Mutating a helical minibinder against Crp

The binder covered a largely helical surface of the DNA-binding transcriptional dual regulator Crp from Lachnospiraceae, where a hydrophobic patch was bordered by charged, mostly acidic residues. All structures and outcomes here were computed rather than measured, and real binding may differ.

Target sequence: METKQQFLEKINKVKGSKRDYLNKLFQYVLEAVIRAAVHKNVKKDEFIIRAGEPCDTVYIILKGDVAGVDYQKLGKVYYFMDFAKMYIVGDFEIFSEDTNYNVSICASKDSELLAIPASIYWKWIKHDENALLLRIKNIMTILTSEKASDRKYMFMSCKSVL

Starting binder, 70 residues: MREEKIEELFELIKDLIKGYFEVVRLEREIIRLYKESGDEELIEEYREAKEKRKELNRKIKEVLDEIESS

Here is the predicted structure of the unmutated complex.
């Protein structure tokens, strides 16, 4: 069984602003999250989340990077390229109250993750106001970035006057 | 009061995320259809979805400011 101190020591091995964010986020973390968290290693190009599967797990990106993948009948792969802001994946569907993942996520580098059951993540986040407000602000930043939410390339190929 | 604002925040963030997924869906459809036929109605729907997300973002900022100032 992992203690809160041992859990936070894993967070402290993370680098840069991601470490600062995660330390603040987990400051008052529920003990059940610590007990349920599972450390995972994934290889570059390995799927972490597959669209259409039940959204039962939230992943914390400790090391490495991830990208969104859009698999269409043309076989194209589509990536979110703003890795500085993608610290956590799989919790959008918890907030949106969806039952299945909407977007597939792959590791873009060899990565280390913490996997947390979605039900336990939700139990924590809805009662930890510190974590809730911090995560919502981060989500707003992700979703309103011109790079993440407004893809000029796609729109320009459809109509130049747009 | 604070709990009511937190509940409002949950509803707004839910709508913002659903709007994001709708924008992503529309972007995919516009690329697929525009290469074949150029669907102006779908482009207008996409613009409307983006404007709705801007309004939701503004409302969420207002609620966050109210929570932090209380």
């Amino acid at each position: 069984m992992e203690t809160k101190q041992q859990f936070l020591e894993k967070i402290n091995k993370v680098k840069g602003s991601k470490r600062d964010y995660l330390n603040k986020l987990f400051q008052y973390v529920l003990e059940a999250v610590i007990r349920a968290a599972v450390h995972k290693n994934v290889k570059k190009d390995e799927f972490i989340i597959r669209a259409g599967e039940p959204c039962d797990t939230v992943y914390i990106i400790l090391k490495g990077d991830v990208a969104g993948v859009d698999y269409q009948k043309l076989g194209k792969v589509y990536y979110f390229m703003d890795f500085a802001k993608m610290y956590i994946v799989g919790d959008f569907e918890i907030f949106s109250e969806d039952t299945n993942y909407n977007v597939s996520i792959c590791a873009s580098k060899d990565s280390e993750l913490l996997a947390i059951p979605a039900s336990i993540y939700w139990k924590w986040i809805k009662h930890d106001e510190n974590a809730l407000l911090l995560r919502i602000k981060n989500i707003m930043t992700i979703l309103t970035s011109e790079k993440a939410s407004d893809r000029k390339y796609m729109f320009m190929s459809c109509k130049s006057v747009l | 009061m604070r709990e009511e604002k937190i509940e409002e925040l949950f509803e707004l963030i839910k709508d913002l995320i659903k709007g994001y997924f709708e924008v992503v869906r529309l972007e995919r459809e516009i690329i697929r259809l525009y290469k074949e036929s150029g669907d102006e109605e779908l482009i207008e729907e996409y613009r409307e979805a983006k404007e709705k997300r801007k309004e939701l973002n503004r409302k969420i900022k207002e609620v966050l400011d109210e929570i932090e100032s209380s």

Below, residues numbered 70 or higher belong to the target, and lower numbers to the binder. The binder's first helix laid Phe10, Ile13, Ile17 and Phe21 across a patch that included Phe92, Phe95, Trp122 and Ile136. Its second helix ran along Leu133, Met140 and Thr144.

Candidate 1. As a result of Arg32→Asp, Arg53→Lys and Ile60→Met, predicted affinity was gained. On the second helix, Lys53 kept arginine's hydrogen bond to the Leu143 backbone, and Met60 took over the contact with Met140, where a flexible chain may have fitted better than a branched one. Asp32 only grazed Gln72 and Lys73, and Lys50 lost its salt bridge to Asp150. The contacts did not clearly explain the gain, but this became the current lead.

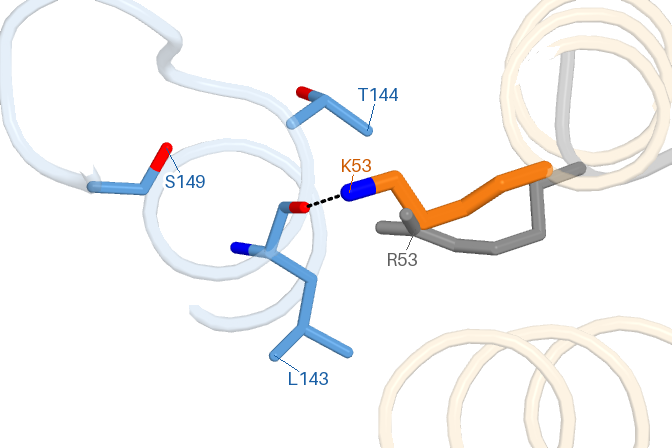
Arg53→Lys near Leu143, Thr144 and Ser149, with the old side chain gray, the new one orange and target residues blue. In every panel, a dashed line is a polar contact in that particular model; the description keeps to bonds found in a majority of the models.

Candidate 2. The sequence containing Ile43→Leu and Leu64→Ile was predicted to bind more tightly. Position 43 made no lasting target contact with either side chain, while Ile64 lay against Lys137 and Met140 as leucine had. A subtle improvement in shape was possible, though no new contact showed it. Both mutations joined the current lead.

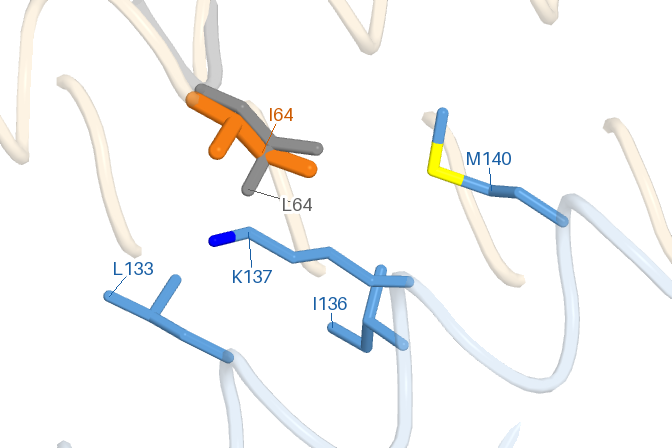
Leu64→Ile with target Leu133, Ile136, Lys137 and Met140.

Candidate 3. What Arg2→Tyr and Leu9→Asp did to modelled binding was weaken it greatly. Tyr2, in the opening loop, lost arginine's salt bridge to Glu129, Asp9 gave up leucine's contact with Ile136, and the binder shifted. A carboxylate probably suited that hydrophobic neighbour poorly. Neither mutation was kept.

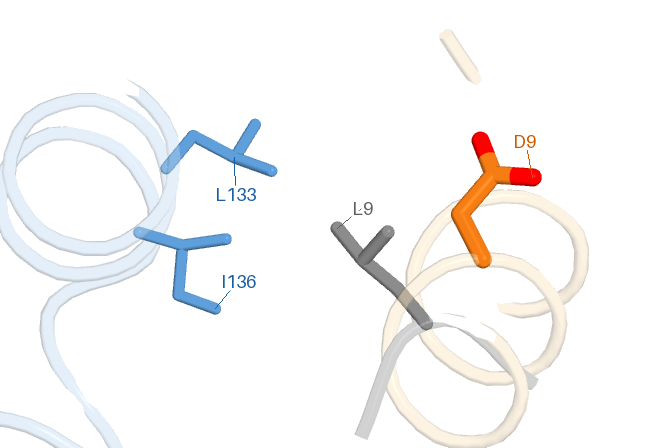
Leu9→Asp with target Leu133 and Ile136.

Candidate 4. The variant with Phe10→Tyr, Phe21→Leu and Glu68→Gln was expected to bind about as well as the current lead. Tyr10 kept an aromatic ring against Trp122 and Leu132 but left Lys126. The smaller Leu21 retained Asn102 while losing Phe92 and Val103. Gln68 exchanged a salt bridge to Lys137 for a hydrogen bond and also touched Leu133. The changes seemed tolerable together but were not carried forward.

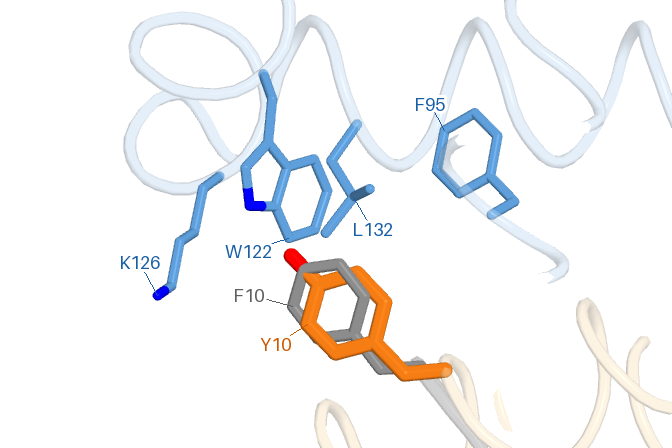
Phe10→Tyr with target Phe95, Trp122, Lys126 and Leu132.

Candidate 5. For Phe10→Met, Glu27→Arg and Met60→Gln, the computed binding outlook was strongly negative. Met10 still met Trp122 and Leu132, but without a ring, and Gln60 put a polar amide against Met140. Arg27 paired with Asp150, whereas glutamate had paired with Arg151. Poorer hydrophobic packing may have been responsible, and the current lead stood.

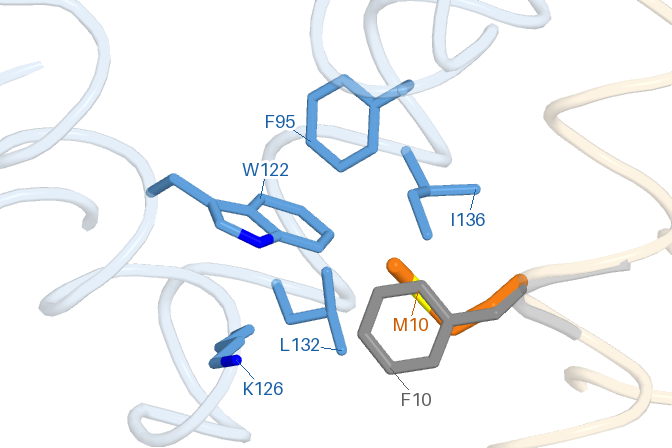
Phe10→Met with target Phe95, Trp122, Leu132 and Ile136.

Candidate 6. When introduced into the current lead, Leu16→Tyr, Tyr46→Gln and Glu68→Gln impaired predicted binding. Tyr16 kept leucine's contacts with Met140 and Leu143 and added a hydrogen bond to Thr144, but Ile64 lost touch with Met140. Position 46 stayed off the target, and Gln68 behaved as in candidate 4. The bulkier Tyr16 may have disturbed nearby packing, and the set was dropped.

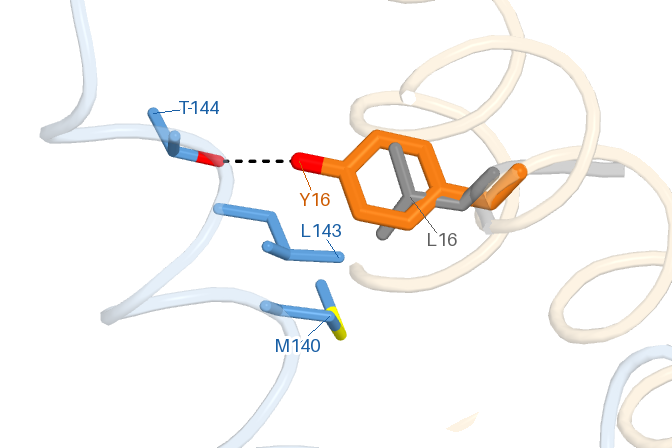
Leu16→Tyr with target Met140, Leu143 and Thr144.

Candidate 7. As a result of Leu9→Tyr and Met60→Tyr, much predicted affinity was lost. Position 9 moved from Ile136 to Leu133, while Tyr60 reached Thr144 as well as Met140. The Glu27 salt bridge to Arg151 disappeared. Rigid rings perhaps fitted this target helix less well than aliphatic chains, and neither was retained.

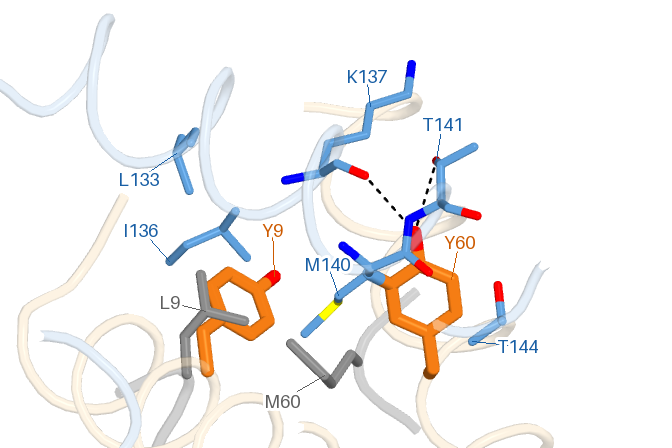
Met60→Tyr and Leu9→Tyr with target Leu133, Ile136, Met140 and Thr144.

Candidate 8. The sequence containing Ile13→Val, Lys50→Arg and Asn57→Lys bound more tightly in the prediction. The smaller Val13 kept Ile136 and traded Phe95 and Ile139 for Met140. Arg50 formed a salt bridge to Asp150, which the current lead lacked, and Lys57 stayed against Thr144 while adding a hydrogen bond to the Glu146 backbone. The binder shifted, letting Tyr20 hydrogen-bond to Glu146 while Arg2 and Leu9 left Glu129 and Ile136. Long, positive side chains plausibly suited this acidic edge, although no mutation was tested alone. This became the current lead.

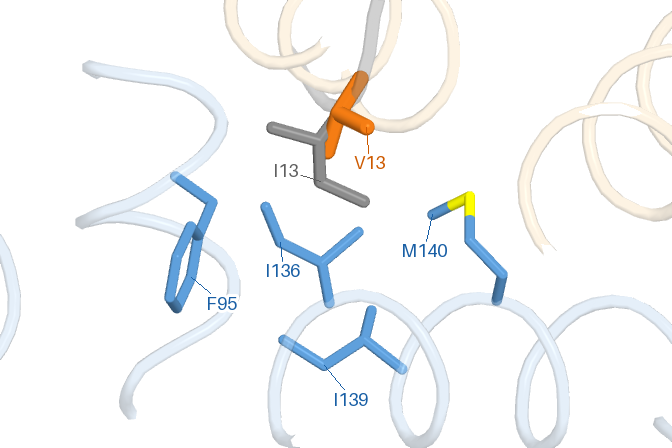
Ile13→Val with target Phe95, Ile136, Ile139 and Met140.

Candidate 9. The effect of Leu9→Gln, Tyr20→Met and Lys61→Glu was to weaken modelled binding sharply. Met20 still touched Leu143 but could not reproduce tyrosine's hydrogen bond to Glu146. Gln9 lost a faint contact with Leu133, and position 61 moved from Thr144 to hydrophobic Met140 as the binder shifted. Either the missing bond or the misplaced charge could have mattered. The current lead was unchanged.

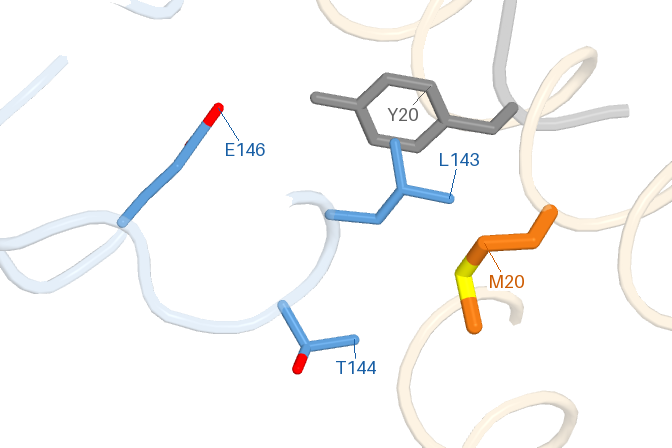
Tyr20→Met with target Leu143, Thr144 and Glu146.

Candidate 10. The variant with Tyr20→Phe and Glu68→Asp was predicted to bind far worse. Phe20 rested against Met81 and Leu143 but had no hydroxyl to offer Glu146. The shorter Asp68 kept the salt bridge to Lys137 without packing against it. The lost hydroxyl was a plausible cause, though Asp68 could have contributed. Both mutations were discarded.

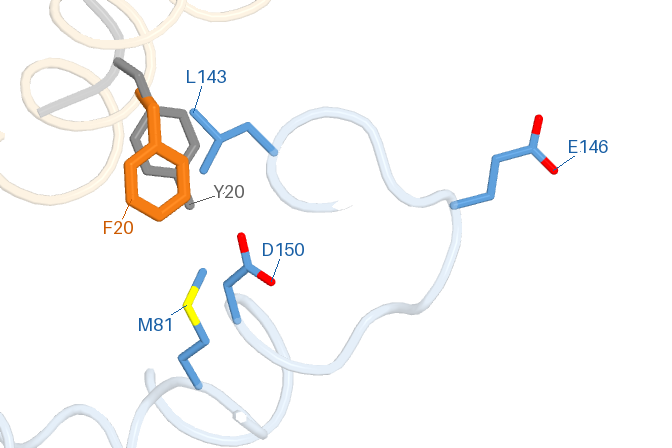
Tyr20→Phe with target Met81, Leu143, Glu146 and Asp150.

Candidate 11. For Ile31→Leu, Lys35→Glu and Lys61→Arg, the computed binding outlook was roughly neutral. Positions 31 and 35, late in the first helix, went from no lasting contact to brushing Gln72, with Glu35 also near Lys76 and Tyr153. Arg61 touched Thr144 more lightly than lysine had. These peripheral positions appeared to contribute little, and the current lead remained.

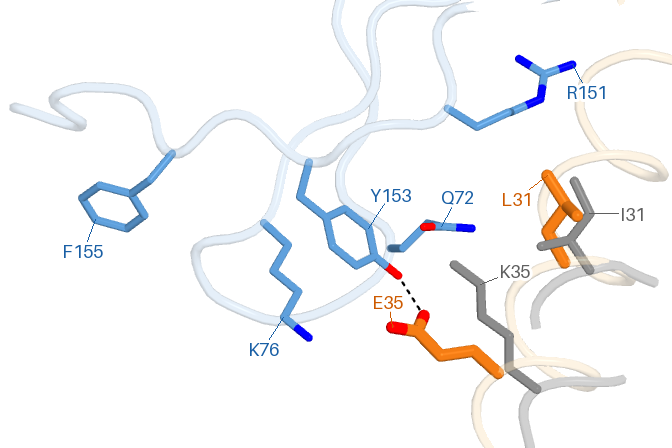
Lys35→Glu and Ile31→Leu with target Gln72, Lys76 and Tyr153.

Candidate 12. When introduced together, Lys14→Ala, Arg28→His and Lys35→Ile had little effect on predicted binding. Ala14 kept Ser96 but lost the salt bridge to Glu97. His28 replaced a salt bridge to Asp70 with a hydrogen bond and leaned on Phe80, while Ile35 stayed clear of the target. Tyr20 also lost its bond to Glu146, so that bond was apparently dispensable here, perhaps offset by the new packing. None was adopted.

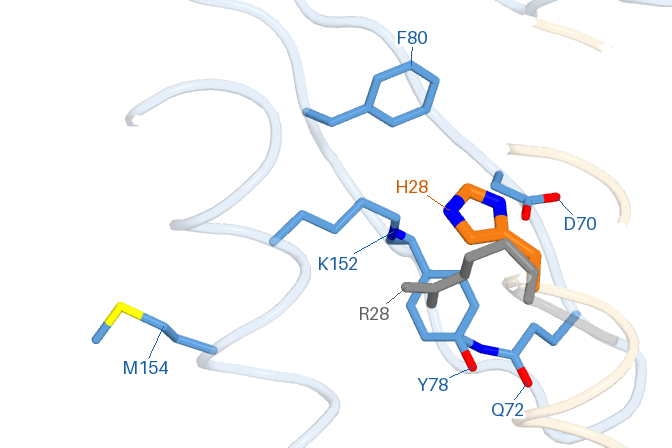
Arg28→His with target Asp70, Gln72, Tyr78 and Phe80.

Candidate 13. As a result of Met1→Asn, Lys57→Asn and Met60→Phe, expected affinity fell steeply. Asn1 lost the contact with Leu133, and Asn57 lost the Glu146 backbone bond, only skimming Leu143 and Thr144. Phe60 touched the same residues as methionine, so any cost there was not evident from its partners. The shorter chains at positions 1 and 57 may have loosened the interface. The current lead stood.

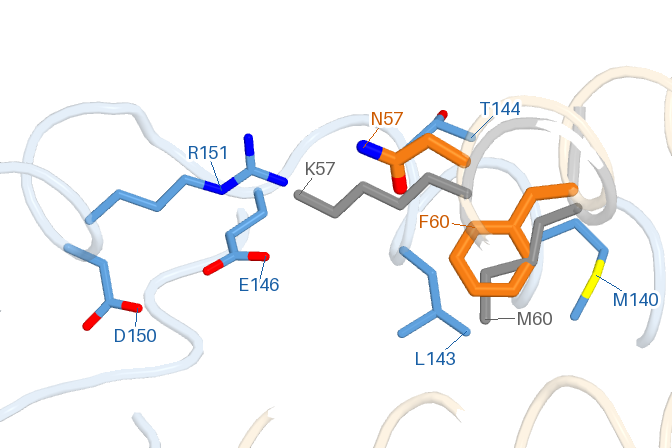
Met60→Phe and Lys57→Asn with target Met140, Leu143, Thr144 and Glu146.

Candidate 14. The sequence containing Phe10→His, Tyr46→Met and Met60→Trp was modelled as binding much more loosely. His10 kept Trp122 but replaced packing against Phe95 with a hydrogen bond to its backbone. Trp60 kept Met140 and left Leu143 and Thr144 for Ile136, while position 46 remained out of contact. The binder shifted, possibly because of polarity at position 10 or bulk at 60. The candidate was set aside.

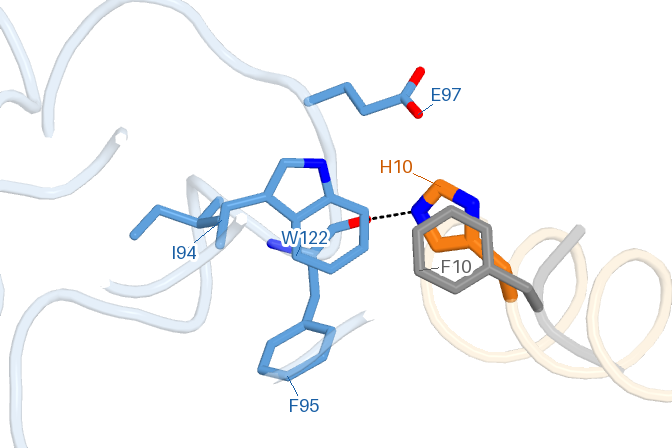
Phe10→His with target Ile94, Phe95, Glu97 and Trp122.

Candidate 15. What Ile17→Ala, Arg25→Val and Lys35→Leu did to predicted binding was weaken it severely. Ala17 touched Phe92 and Ser96 but lost isoleucine's contacts with Phe95 and Met140, probably leaving the hydrophobic centre underfilled. Val25 lost arginine's hydrogen bond to Asn102, and position 35 stayed off the target. None was kept.

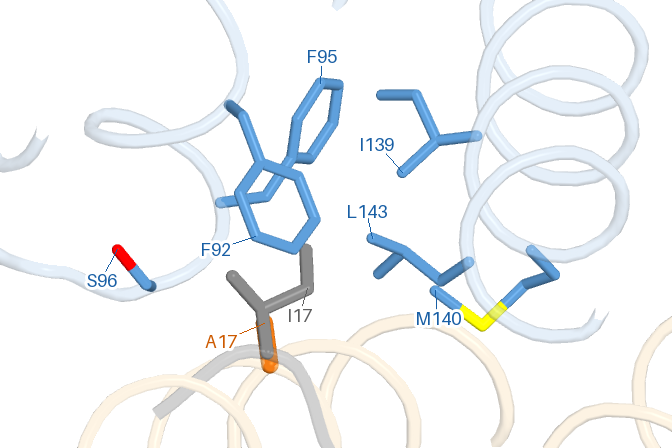
Ile17→Ala with target Phe92, Phe95, Ser96 and Met140.

Candidate 16. The variant with Tyr20→Phe and Lys61→Arg was expected to bind far worse. Phe20 again gained Met81 and lost the Glu146 bond, while Arg61 left Thr144 and only grazed Met140. The binder shifted, taking Val13 and Ile17 off Met140. Since Arg61 had been tolerated in candidate 11, the missing hydroxyl was the likelier cause. The current lead was retained.

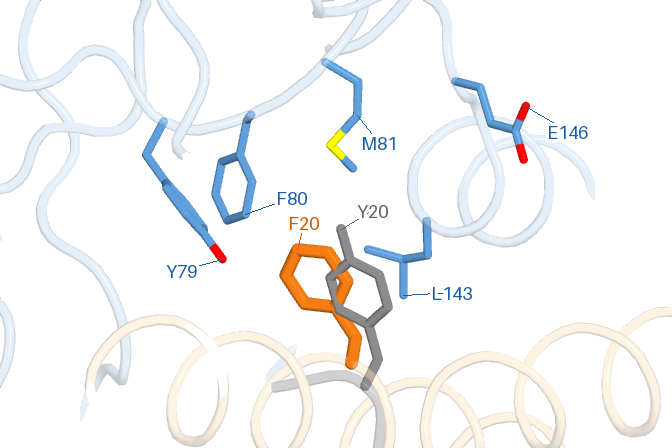
Tyr20→Phe with target Tyr79, Phe80, Met81, Leu143 and Glu146.

The best design was candidate 8, predicted to bind far better than the starting binder. It carried Ile13→Val, Arg32→Asp, Ile43→Leu, Lys50→Arg, Arg53→Lys, Asn57→Lys, Ile60→Met and Leu64→Ile.

Final sequence: MREEKIEELFELVKDLIKGYFEVVRLEREIIDLYKESGDEELLEEYREAREKKKELKRKMKEVIDEIESS

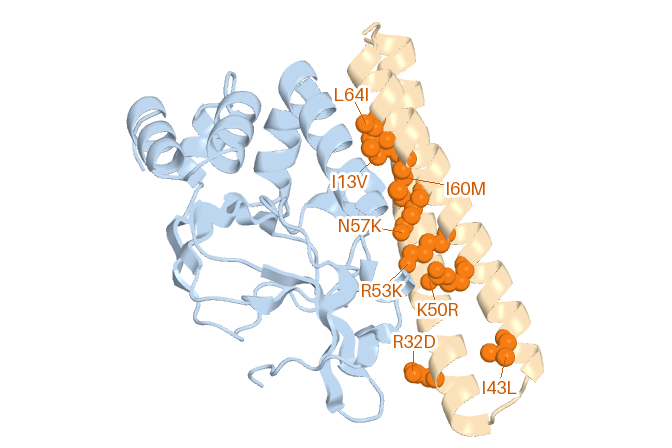
The final complex, with the target pale blue, the binder pale orange and side chains that differ from the start as orange spheres.

The predictions favored a closely fitted hydrophobic centre: phenylalanine, or perhaps tyrosine, at binder position 10 against Trp122, and Val13, Ile17, Met60 and Ile64 around Met140. At the acidic edge they favored Tyr20, Lys53 and Lys57 facing Glu146, and Arg50 facing Asp150. Positions 14, 21, 28, 31 and 35 appeared more forgiving. Because mutations came in groups, these preferences remained inferences. The predictions argued against removing the Tyr20 hydroxyl, shrinking Ile17 to alanine, placing methionine or histidine at position 10, or putting polar or aromatic side chains at positions 9 and 60.